A phenylalanine on a strand of ADP-sugar diphosphatase from Giardia intestinalis is the most distinctive residue of the site considered here. A short glycine-alanine turn follows it, and a helix bearing valine and methionine side chains lies alongside. The binder is a 71-residue minibinder that meets this surface with two helices and the loop between them. All structures and effects on binding described below are computed, and none has been measured.

Target sequence: MSEVTVVIRGKNVSVTLPADVEPVMFSSMLKVYKPFREWCEEIDENLDVRGLTVQSVDYFGARIGFLKFSAEAYSKIHGQRVPGIVFMRGGSVGVLPVLIDEKTAEKYIVLTEQARVPVGKASFLEIPAGMLDENGDVVGVAVQEMAEETGISLKRSDLCSLGSYYTSPGGSDELLSLYYTEKSVSKDFLENLAGRLTGVGPHERIIVRLTKLAGSLEKLTDGKSLLAILLYDRLKGSQGGAFASHS

Starting binder sequence: SELDERYGRALRALFRREMRAVRDVLAGRPHPSYPYPPSTTPEAKRAVIEQLRADFLEVARIILDEYERRQ

Computed backbone of the complex, before any changes:
């Protein structure tokens, strides 16, 4: 077992590494791993972290992609040890693309269909989404993911924020930033988009799906997608007068 | 020196990872640690390798900067 030292809210904390992890290389990669740096800098002063044990590292090239560790953490408010298993994967972005039929004003949303191994599904419906990179450009990632996953090119100004939300704080650091966009489109645009095969890489085969916004909540089990739709509906209800047309 | 040996080991570990990734890109194979599309053209392989090498160089610079600070 190797150890390295990190600073957490100004305090030196020991990090125990698996035997097969070279400690200086890992420590150097950790220094540029934004999710961990921010976690260390921003952790609540009432959380007393006394040690970390790295359980696994998955690398995306030269960078840490996923980092799983156990923290020995105590609440200063209650004096008790608290759960400390962390699956660190950094933030994410999701986009609710609302396409409006220019002739009928019917609203459609764009979803992706892809395999999601963690939930055991070969086909899983969700809004376009992606992991943040090390640059911190959330809107830029949102534009890129839209293009890669749906083929729809957007400008940064086409995206409107729906806020940021923790997705599963009992086990993960993921902070999800949600956006929506609205685009009036022809029927031909809708027809050419539906069923489009997209994705980059051997493990990312994506089918683009369209569904009417009305009734869409019943087709989804993805939390970020449901949240985006509900926030959009609430926002448009308050902006668009007395009601949104849902049946 | 002990410092030279420690940072040498770190750079060798990093280089080993880089060479494995480059090898897989050239062979057109997915790499578990660097997910990228299978590349069938020299242009696609070059683009991936150039980005990959830039990323590894950044880590190498961090290792070398720390080595220099500990002199």
């Amino acid at each position: 077992m190797s150890e390295v030292t990190v600073v957490i809210r100004g305090k030196n904390v020991s990090v125990t590494l698996p035997a097969d992890v070279e400690p200086v290389m890992f420590s150097s990669m950790l220094k540029v791993y934004k999710p961990f740096r921010e976690w260390c800098e921003e952790i609540d002063e009432n959380l007393d972290v006394r040690g970390l044990t790295v359980q696994s590292v998955d690398y995306f090239g030269a960078r840490i992609g996923f980092l799983k560790f156990s923290a020995e953490a105590y609440s200063k408010i209650h004096g008790q040890r608290v759960p400390g298993i962390v699956f660190m994967r950094g933030g994410s972005v999701g986009v609710l693309p609302v396409l409006i039929d220019e002739k009928t004003a019917e609203k459609y949303i764009v979803l992706t269909e892809q395999a999601r191994v963690p939930v055991g599904k070969a086909s899983f419906l969700e809004i376009p989404a992606g992991m943040l990179d090390e640059n911190g450009d959330v809107v830029g990632v949102a534009v890129q993911e839209m293009a890669e996953e749906t083929g729809i090119s957007l400008k940064r100004s086409d995206l409107c924020s729906l806020g940021s939300y923790y997705t599963s704080p009992g086990g993960s650091d993921e902070l999800l930033s949600l956006y929506y966009t609205e685009k009036s489109v022809s029927k031909d645009f809708l027809e050419n988009l539906a069923g489009r095969l997209t994705g980059v890489g051997p493990h990312e085969r994506i089918i683009v799906r369209l569904t009417k916004l009305a009734g869409s909540l019943e087709k989804l089990t993805d939390g970020k997608s449901l949240l985006a739709i509900l926030l959009y509906d609430r926002l448009k209800g308050s902006q668009g007068g007395a009601f949104a047309s849902h049946s | 020196s002990e410092l030279d040996e420690r940072y040498g080991r770190a750079l060798r570990a990093l280089f080993r990872r880089e060479m494995r990734a480059v090898r897989d890109v050239l062979a057109g194979r997915p790499h578990p640690s660097y997910p990228y599309p299978p590349s069938t053209t020299p242009e696609a392989k070059r683009a991936v390798i150039e980005q990959l090498r830039a990323d590894f160089l950044e880590v190498a610079r961090i290792i070398l900067d720390e080595y220099e600070r500990r002199q």

In the starting model, the binder's first helix lies against target Val24 and Met25, and its loop runs past target Phe60 and Gly61. Its second helix covers target Ser28, Met29 and Ala62, with salt bridges to target Lys31 and Arg63. Mutations always refer to the binder, and each variant is made from and compared with the baseline, the best design up to that point.

## Positions 56 and 66

The predicted effect of Phe56Met/Glu66Leu is to reduce binding greatly. In the baseline's second helix, Phe56 rests on target Gly61 and Ala62, and Glu66 pairs with target Lys31. The variant cannot be placed reliably on the target, which may reflect the loss of the ring, the charge or both.

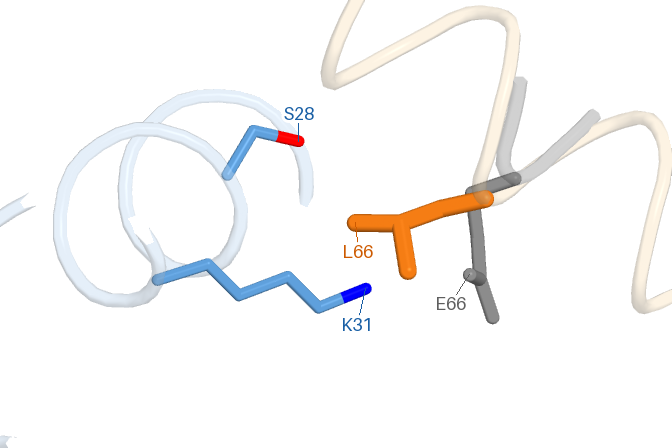
Glu66Leu overlaid on the baseline pose, with the old side chain gray, the new one orange and target Ser28 and Lys31 blue. These views use one predicted model apiece and draw its polar contacts as dashes; the description keeps to bonds found in a majority of the models.

## Arginines at 10 and 66

Ala10Arg/Glu66Arg is computed to be strongly unfavorable. Ala10, in the binder's first helix, sits against target Val24, where arginine may not fit, while arginine at 66 would face target Lys31 with a like charge. Both explanations are tentative because no dependable pose emerges.

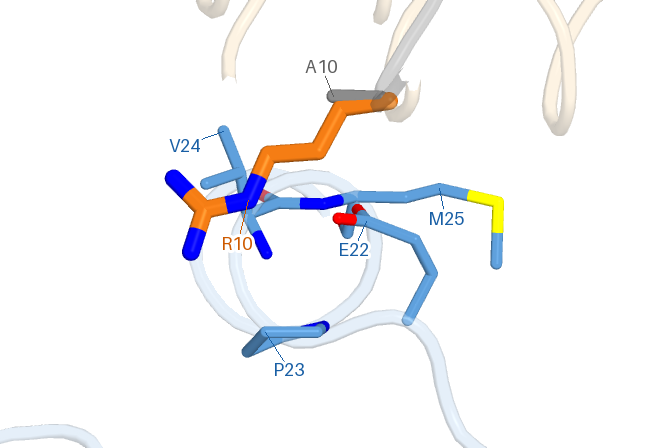
Ala10Arg overlaid on the baseline pose, beside target Glu22, Pro23, Val24 and Met25.

## Positions 10 and 36

Versus the baseline, Ala10Lys/Tyr36Phe is expected to bind far worse, and its placement is uncertain. Binder Tyr36, in the loop, has no steady target contact at this stage. Suspicion therefore falls on the long, charged lysine beside target Val24, although its effect is not isolated.

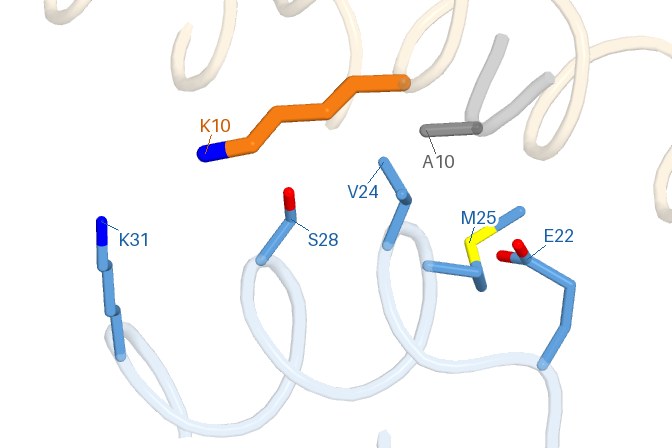
Ala10Lys with target Glu22, Val24, Met25, Ser28 and Lys31.

## Rings at 14 and 66

The Leu14Phe/Glu66His variant seems, in the model, to bind much less strongly than the baseline. It enlarges the first-helix side chain that meets target Met25 and removes the acidic partner of target Lys31. Without a credible pose, neither ring can be assigned contacts.

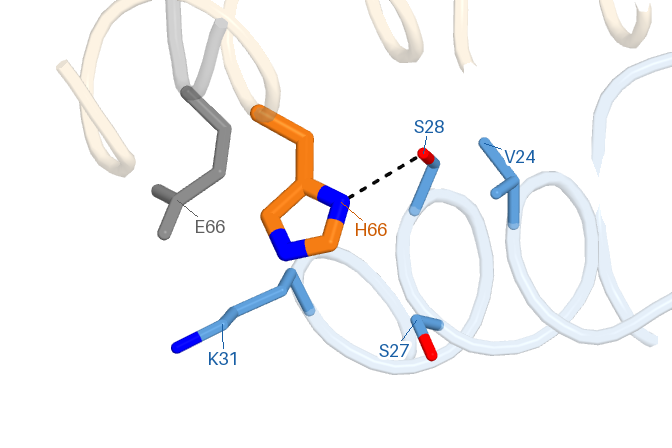
Glu66His with target Val24, Ser27, Ser28 and Lys31.

## Valine at 62

Ile62Val does essentially nothing to predicted binding and is not kept. The shorter side chain retains target Ser28 and exchanges target Val32 for Lys31, while binder Glu58 takes up contact with Val32. This part of the second helix appears able to absorb the loss of a methyl group.

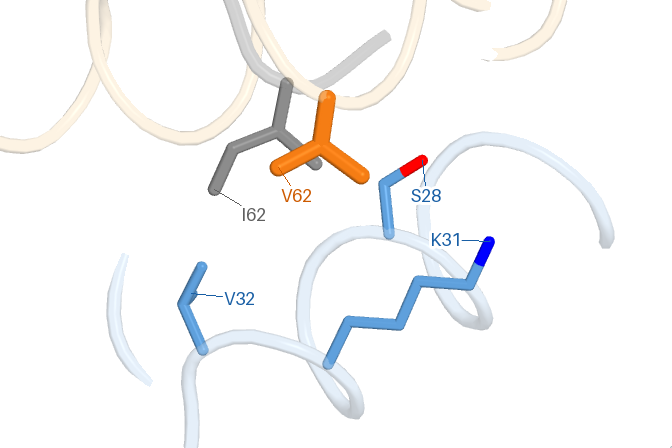
Ile62Val with target Ser28, Lys31 and Val32.

## Positions 14 and 56

Leu14Ser/Phe56Pro is predicted to be highly unfavorable, with no well-defined complex. Serine withdraws hydrophobic surface from target Met25, and proline removes the ring lying on target Gly61 and Ala62. Proline also lacks the amide hydrogen used in helical hydrogen bonding and may distort the second helix.

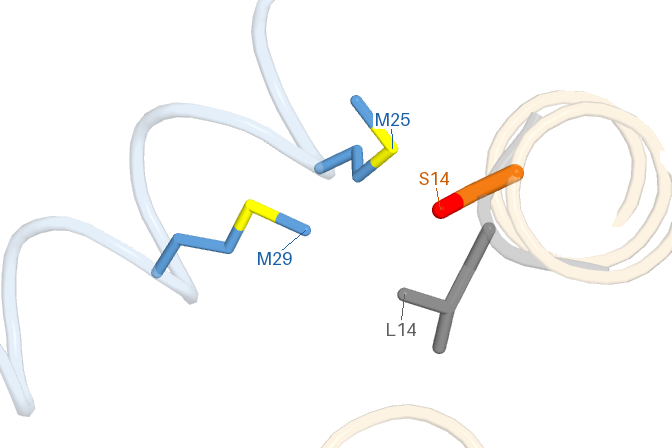
Leu14Ser overlaid on the baseline pose, near target Met25 and Met29.

## Glutamate at 35

Pro35Glu is modelled to bind about as well as the baseline, which stays unchanged. The loop proline touches target Phe60, whereas glutamate finds no lasting partner, and neighbouring loop contacts with target Gly61 and Pro202 lapse. These contacts apparently contribute little in this pose.

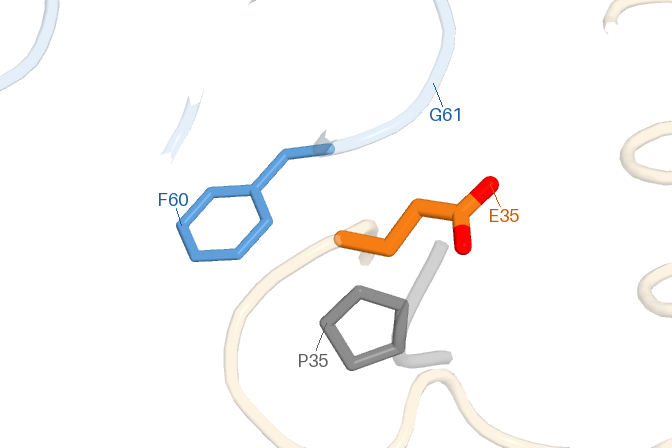
Pro35Glu with target Phe60 and Gly61.

## Positions 17 and 33

The calculations suggest that Arg17Asn/Ser33Glu binds much more strongly, and it becomes the baseline. Previously, binder Arg17 lay against target Met25 and Tyr59 and hydrogen-bonded to the Gly61 backbone, while binder Ser33 made backbone hydrogen bonds with target Phe60 and Gly61. Now the compact Asn17 fits against target Tyr59 and Gly61, and Glu33 only grazes target Phe66.

The pose shifts, bringing binder Ala13 onto target Met25, binder Leu14 onto target Ala62 and binder Ala21 onto target Phe60, although binder Tyr34 and Phe56 leave target Gly61. A shorter residue at 17 plausibly lets the first helix settle closer, but the gain belongs to the pair of mutations.

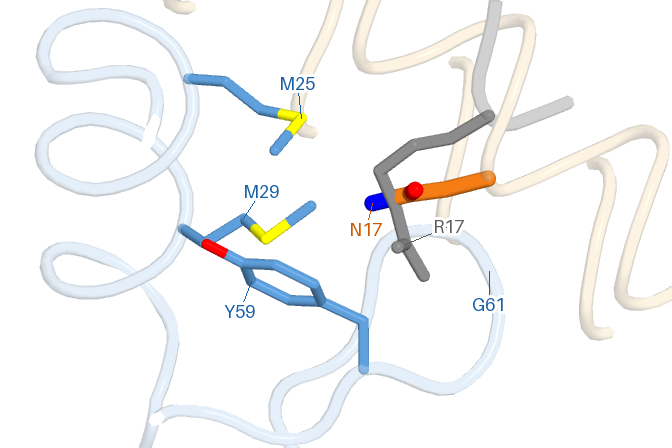
Arg17Asn with target Met25, Met29, Tyr59 and Gly61.

## Alanines at 14 and 38

The computed effect of Leu14Ala/Pro38Ala is to reduce binding. Binder Ala14 still reaches target Met25 but no longer Ala62, while binder Ala38 touches target Val200 as proline did. Binder Ala21 and Val25 also lose target Phe60, and binder Thr40 loses target Val200. Leucine may help seat the first helix, though a more flexible loop could also contribute.

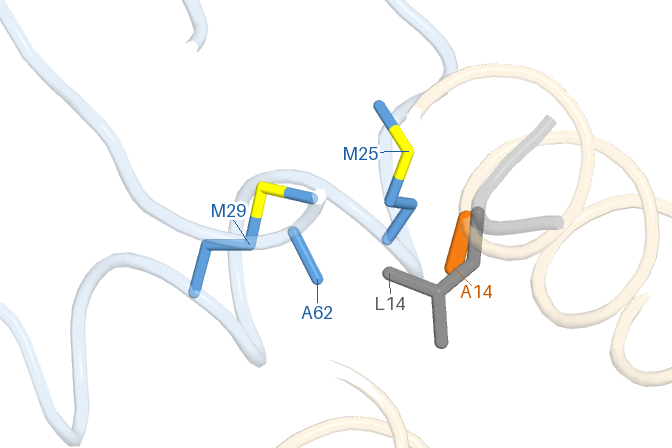
Leu14Ala with target Met25, Met29 and Ala62.

## Arginines at 34 and 36

Tyr34Arg/Tyr36Arg is predicted to be favorable and is carried forward. Binder Tyr34 only brushed target Met131, whereas Arg34 lies against target Phe60. Binder Tyr36 had come to contact target Phe60 and hydrogen-bond to target Arg63, but Arg36 instead forms salt bridges with target Glu145, Glu149 and Glu204.

Binder Pro35 and Pro37 gain target Met131 and Glu204, respectively, as binder Pro38 and Thr40 release target Val200. Placing a positive side chain in an acidic cluster is a likely source of the improvement, although neither arginine is tested alone.

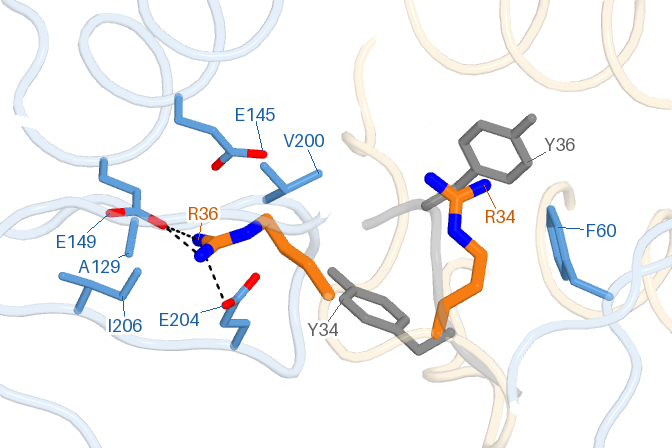
Tyr34Arg/Tyr36Arg, with the old binder overlaid on the new pose, near target Phe60, Glu145, Glu149 and Glu204.

## Phenylalanines at 7 and 14

Against the baseline, Tyr7Phe/Leu14Phe is expected to bind far worse. Binder position 7 keeps its contact with target Val24, and Phe14 adds target Met29 to leucine's partners, Met25 and Ala62. However, binder Ala10 loses target Met25, binder Asn17 trades target Gly61 for Met25, and binder Pro35 loses target Met131. The larger ring may unseat its neighbours, though the missing hydroxyl at 7 could also matter.

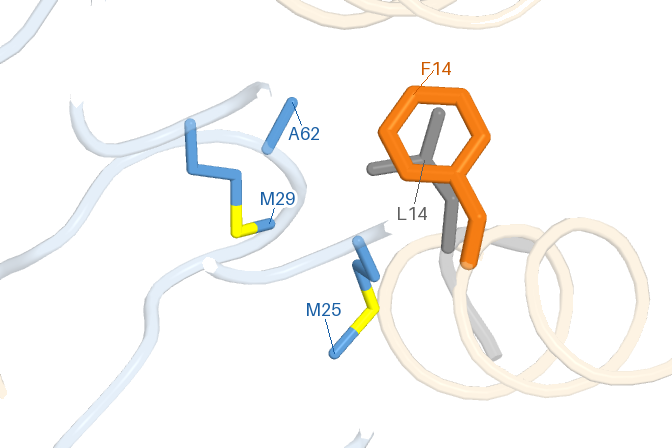
Leu14Phe with target Met25, Met29 and Ala62.

## Aspartate at 17

In the model, Asn17Asp appears to bind much less strongly than the baseline. Asparagine sits against target Tyr59 and Gly61, whereas aspartate makes only glancing contact with these residues and target Met25. Because the side chains are nearly the same size, this single mutation points to chemistry. A carboxylate is costly to strip of water and, unlike an amide, cannot donate a hydrogen bond.

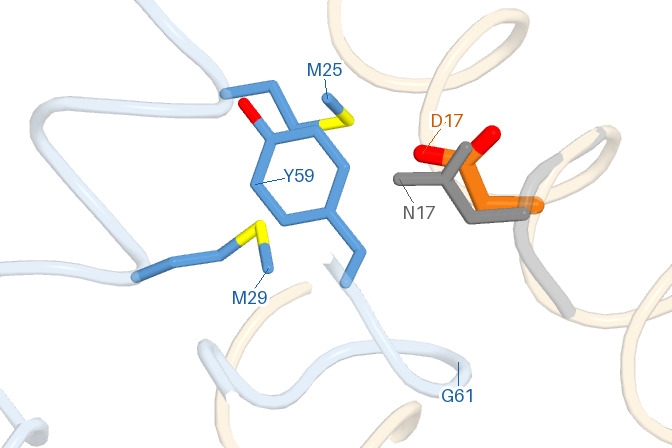
Asn17Asp with target Met25, Met29, Tyr59 and Gly61.

## Positions 55 and 58

Asp55Tyr/Glu58Gln leaves predicted binding essentially unchanged and is not adopted. Both second-helix positions give up salt bridges to target Arg63. Tyr55 instead spreads over target Met29, Ala62 and Arg63, and Gln58 retains target Val32.

The pose moves, so that binder Asn17 and Arg20 hydrogen-bond to the target backbone at Ala62 and Gly61, respectively, while some first-helix packing is lost. The new interactions seem roughly to offset those surrendered.

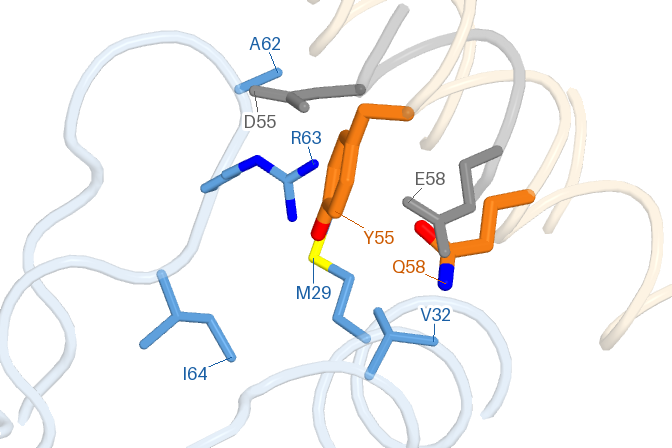
Asp55Tyr/Glu58Gln with target Met29, Val32, Ala62 and Arg63.

## Positions 6 and 9

Arg6Lys/Arg9Met is computed to have no appreciable effect, so the baseline stands. Lysine contacts target Val24 as arginine did, and binder position 9 remains at the fringe of target Glu22. The unchanged contacts suggest some tolerance at this end of the first helix.

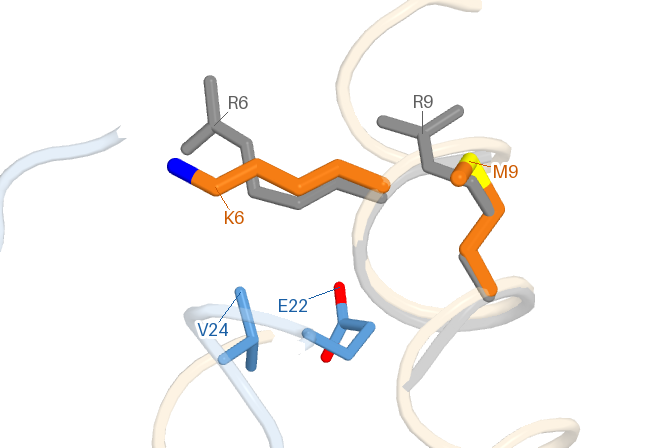
Arg6Lys/Arg9Met with target Glu22 and Val24.

## Isoleucine at 14 and lysine at 66

Relative to the baseline, Leu14Ile/Glu66Lys is predicted to bind worse. Isoleucine keeps target Met25 and Ala62. Binder Glu66 by now only skims target Lys31, and its replacement hydrogen-bonds to target Ser27 and Ser28. These contacts do not explain the decline, although β-branching in the helix or positive charge near target Lys31 might.

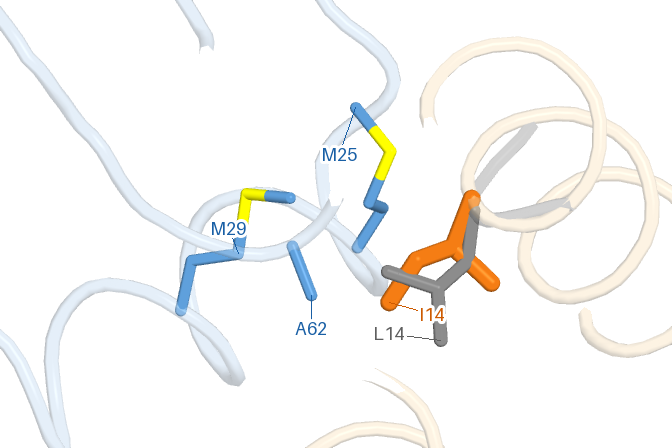
Leu14Ile with target Met25, Met29 and Ala62.

## Proline at 39

The modelling suggests that Ser39Pro binds more strongly, and the mutation joins the baseline. Neither serine nor proline makes more than marginal contact with target Val200. Elsewhere in the loop, binder Pro35 gains target Phe66 and binder Pro38 gains target His203. Proline may thus act indirectly, restricting the backbone to a shape that suits the site.

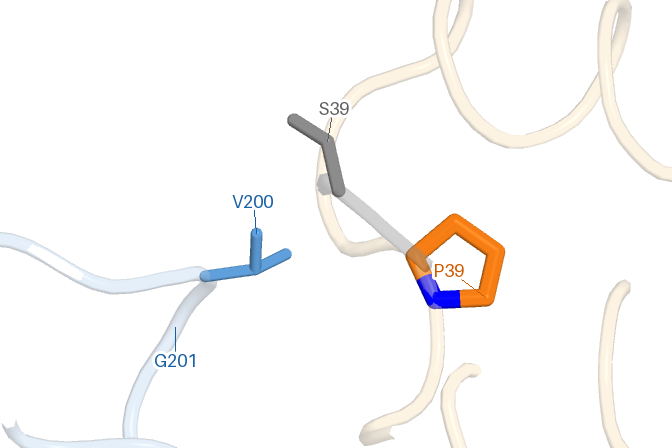
Ser39Pro with target Val200 and Gly201.

## Positions 59 and 63

The expected effect of Val59Trp/Ile63Glu is to reduce binding sharply. In the baseline, binder Val59 nestles among target Ser28, Met29 and Ala62, and binder Ile63 also meets Ser28. The variant yields no trustworthy pose, perhaps because this close-fitting face cannot accept a bulky indole, an added charge or both.

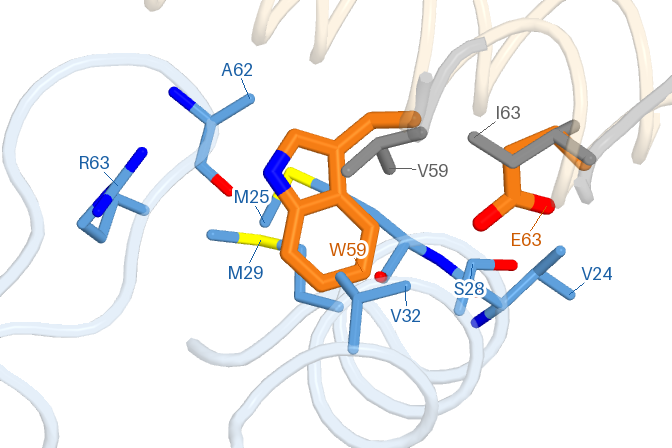
Val59Trp/Ile63Glu overlaid on the baseline pose, near target Ser28, Met29, Val32 and Ala62.

## The resulting interface

The best design overall carries Arg17Asn/Ser33Glu/Tyr34Arg/Tyr36Arg/Ser39Pro. It is predicted to bind far better than the starting design, and its interface is modelled with confidence.

Final binder sequence: SELDERYGRALRALFRNEMRAVRDVLAGRPHPERPRPPPTTPEAKRAVIEQLRADFLEVARIILDEYERRQ

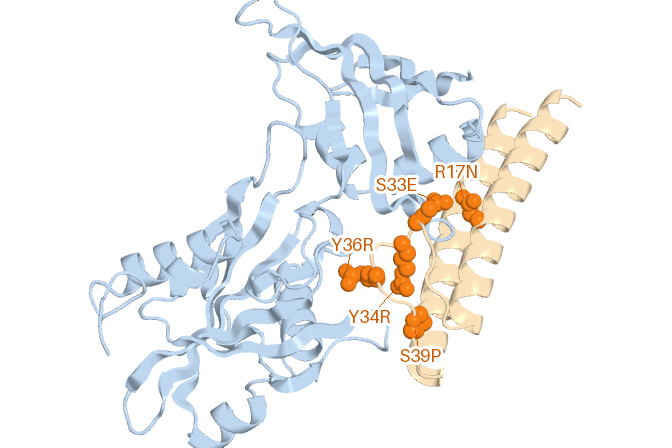
The final complex, with the target pale blue, the binder pale orange and the side chains that differ from the start as orange spheres.

On the helices, the predictions favor small or medium nonpolar side chains against target Val24, Met25, Ser28, Met29 and Ala62. The binder supplies these with alanine at 10 and 13, leucine at 14, valine at 59 and isoleucine at 63. At binder position 17, facing target Tyr59 and Gly61, they favor a short, neutral amide. Target Phe60 is then surrounded by binder Ala21, Val25, His31, Arg34, Val48 and Leu52.

In the binder's loop, they favor arginines at 34 and 36, the latter ending in a salt bridge with target Glu145, and proline at 39. Binder Glu33 hydrogen-bonds to the backbone of target Tyr59 but lies near the like charge of target Asp58, so its own value is uncertain. Binder positions 6, 9, 55, 58 and 62 tolerate the substitutions tried, as does 35 in the starting pose.

The clearest feature to avoid is aspartate at binder position 17. On the evidence of paired mutations only, the predictions also disfavor long basic residues at 10, replacements for Leu14, Phe56 or Glu66, and bulk at 59 combined with charge at 63.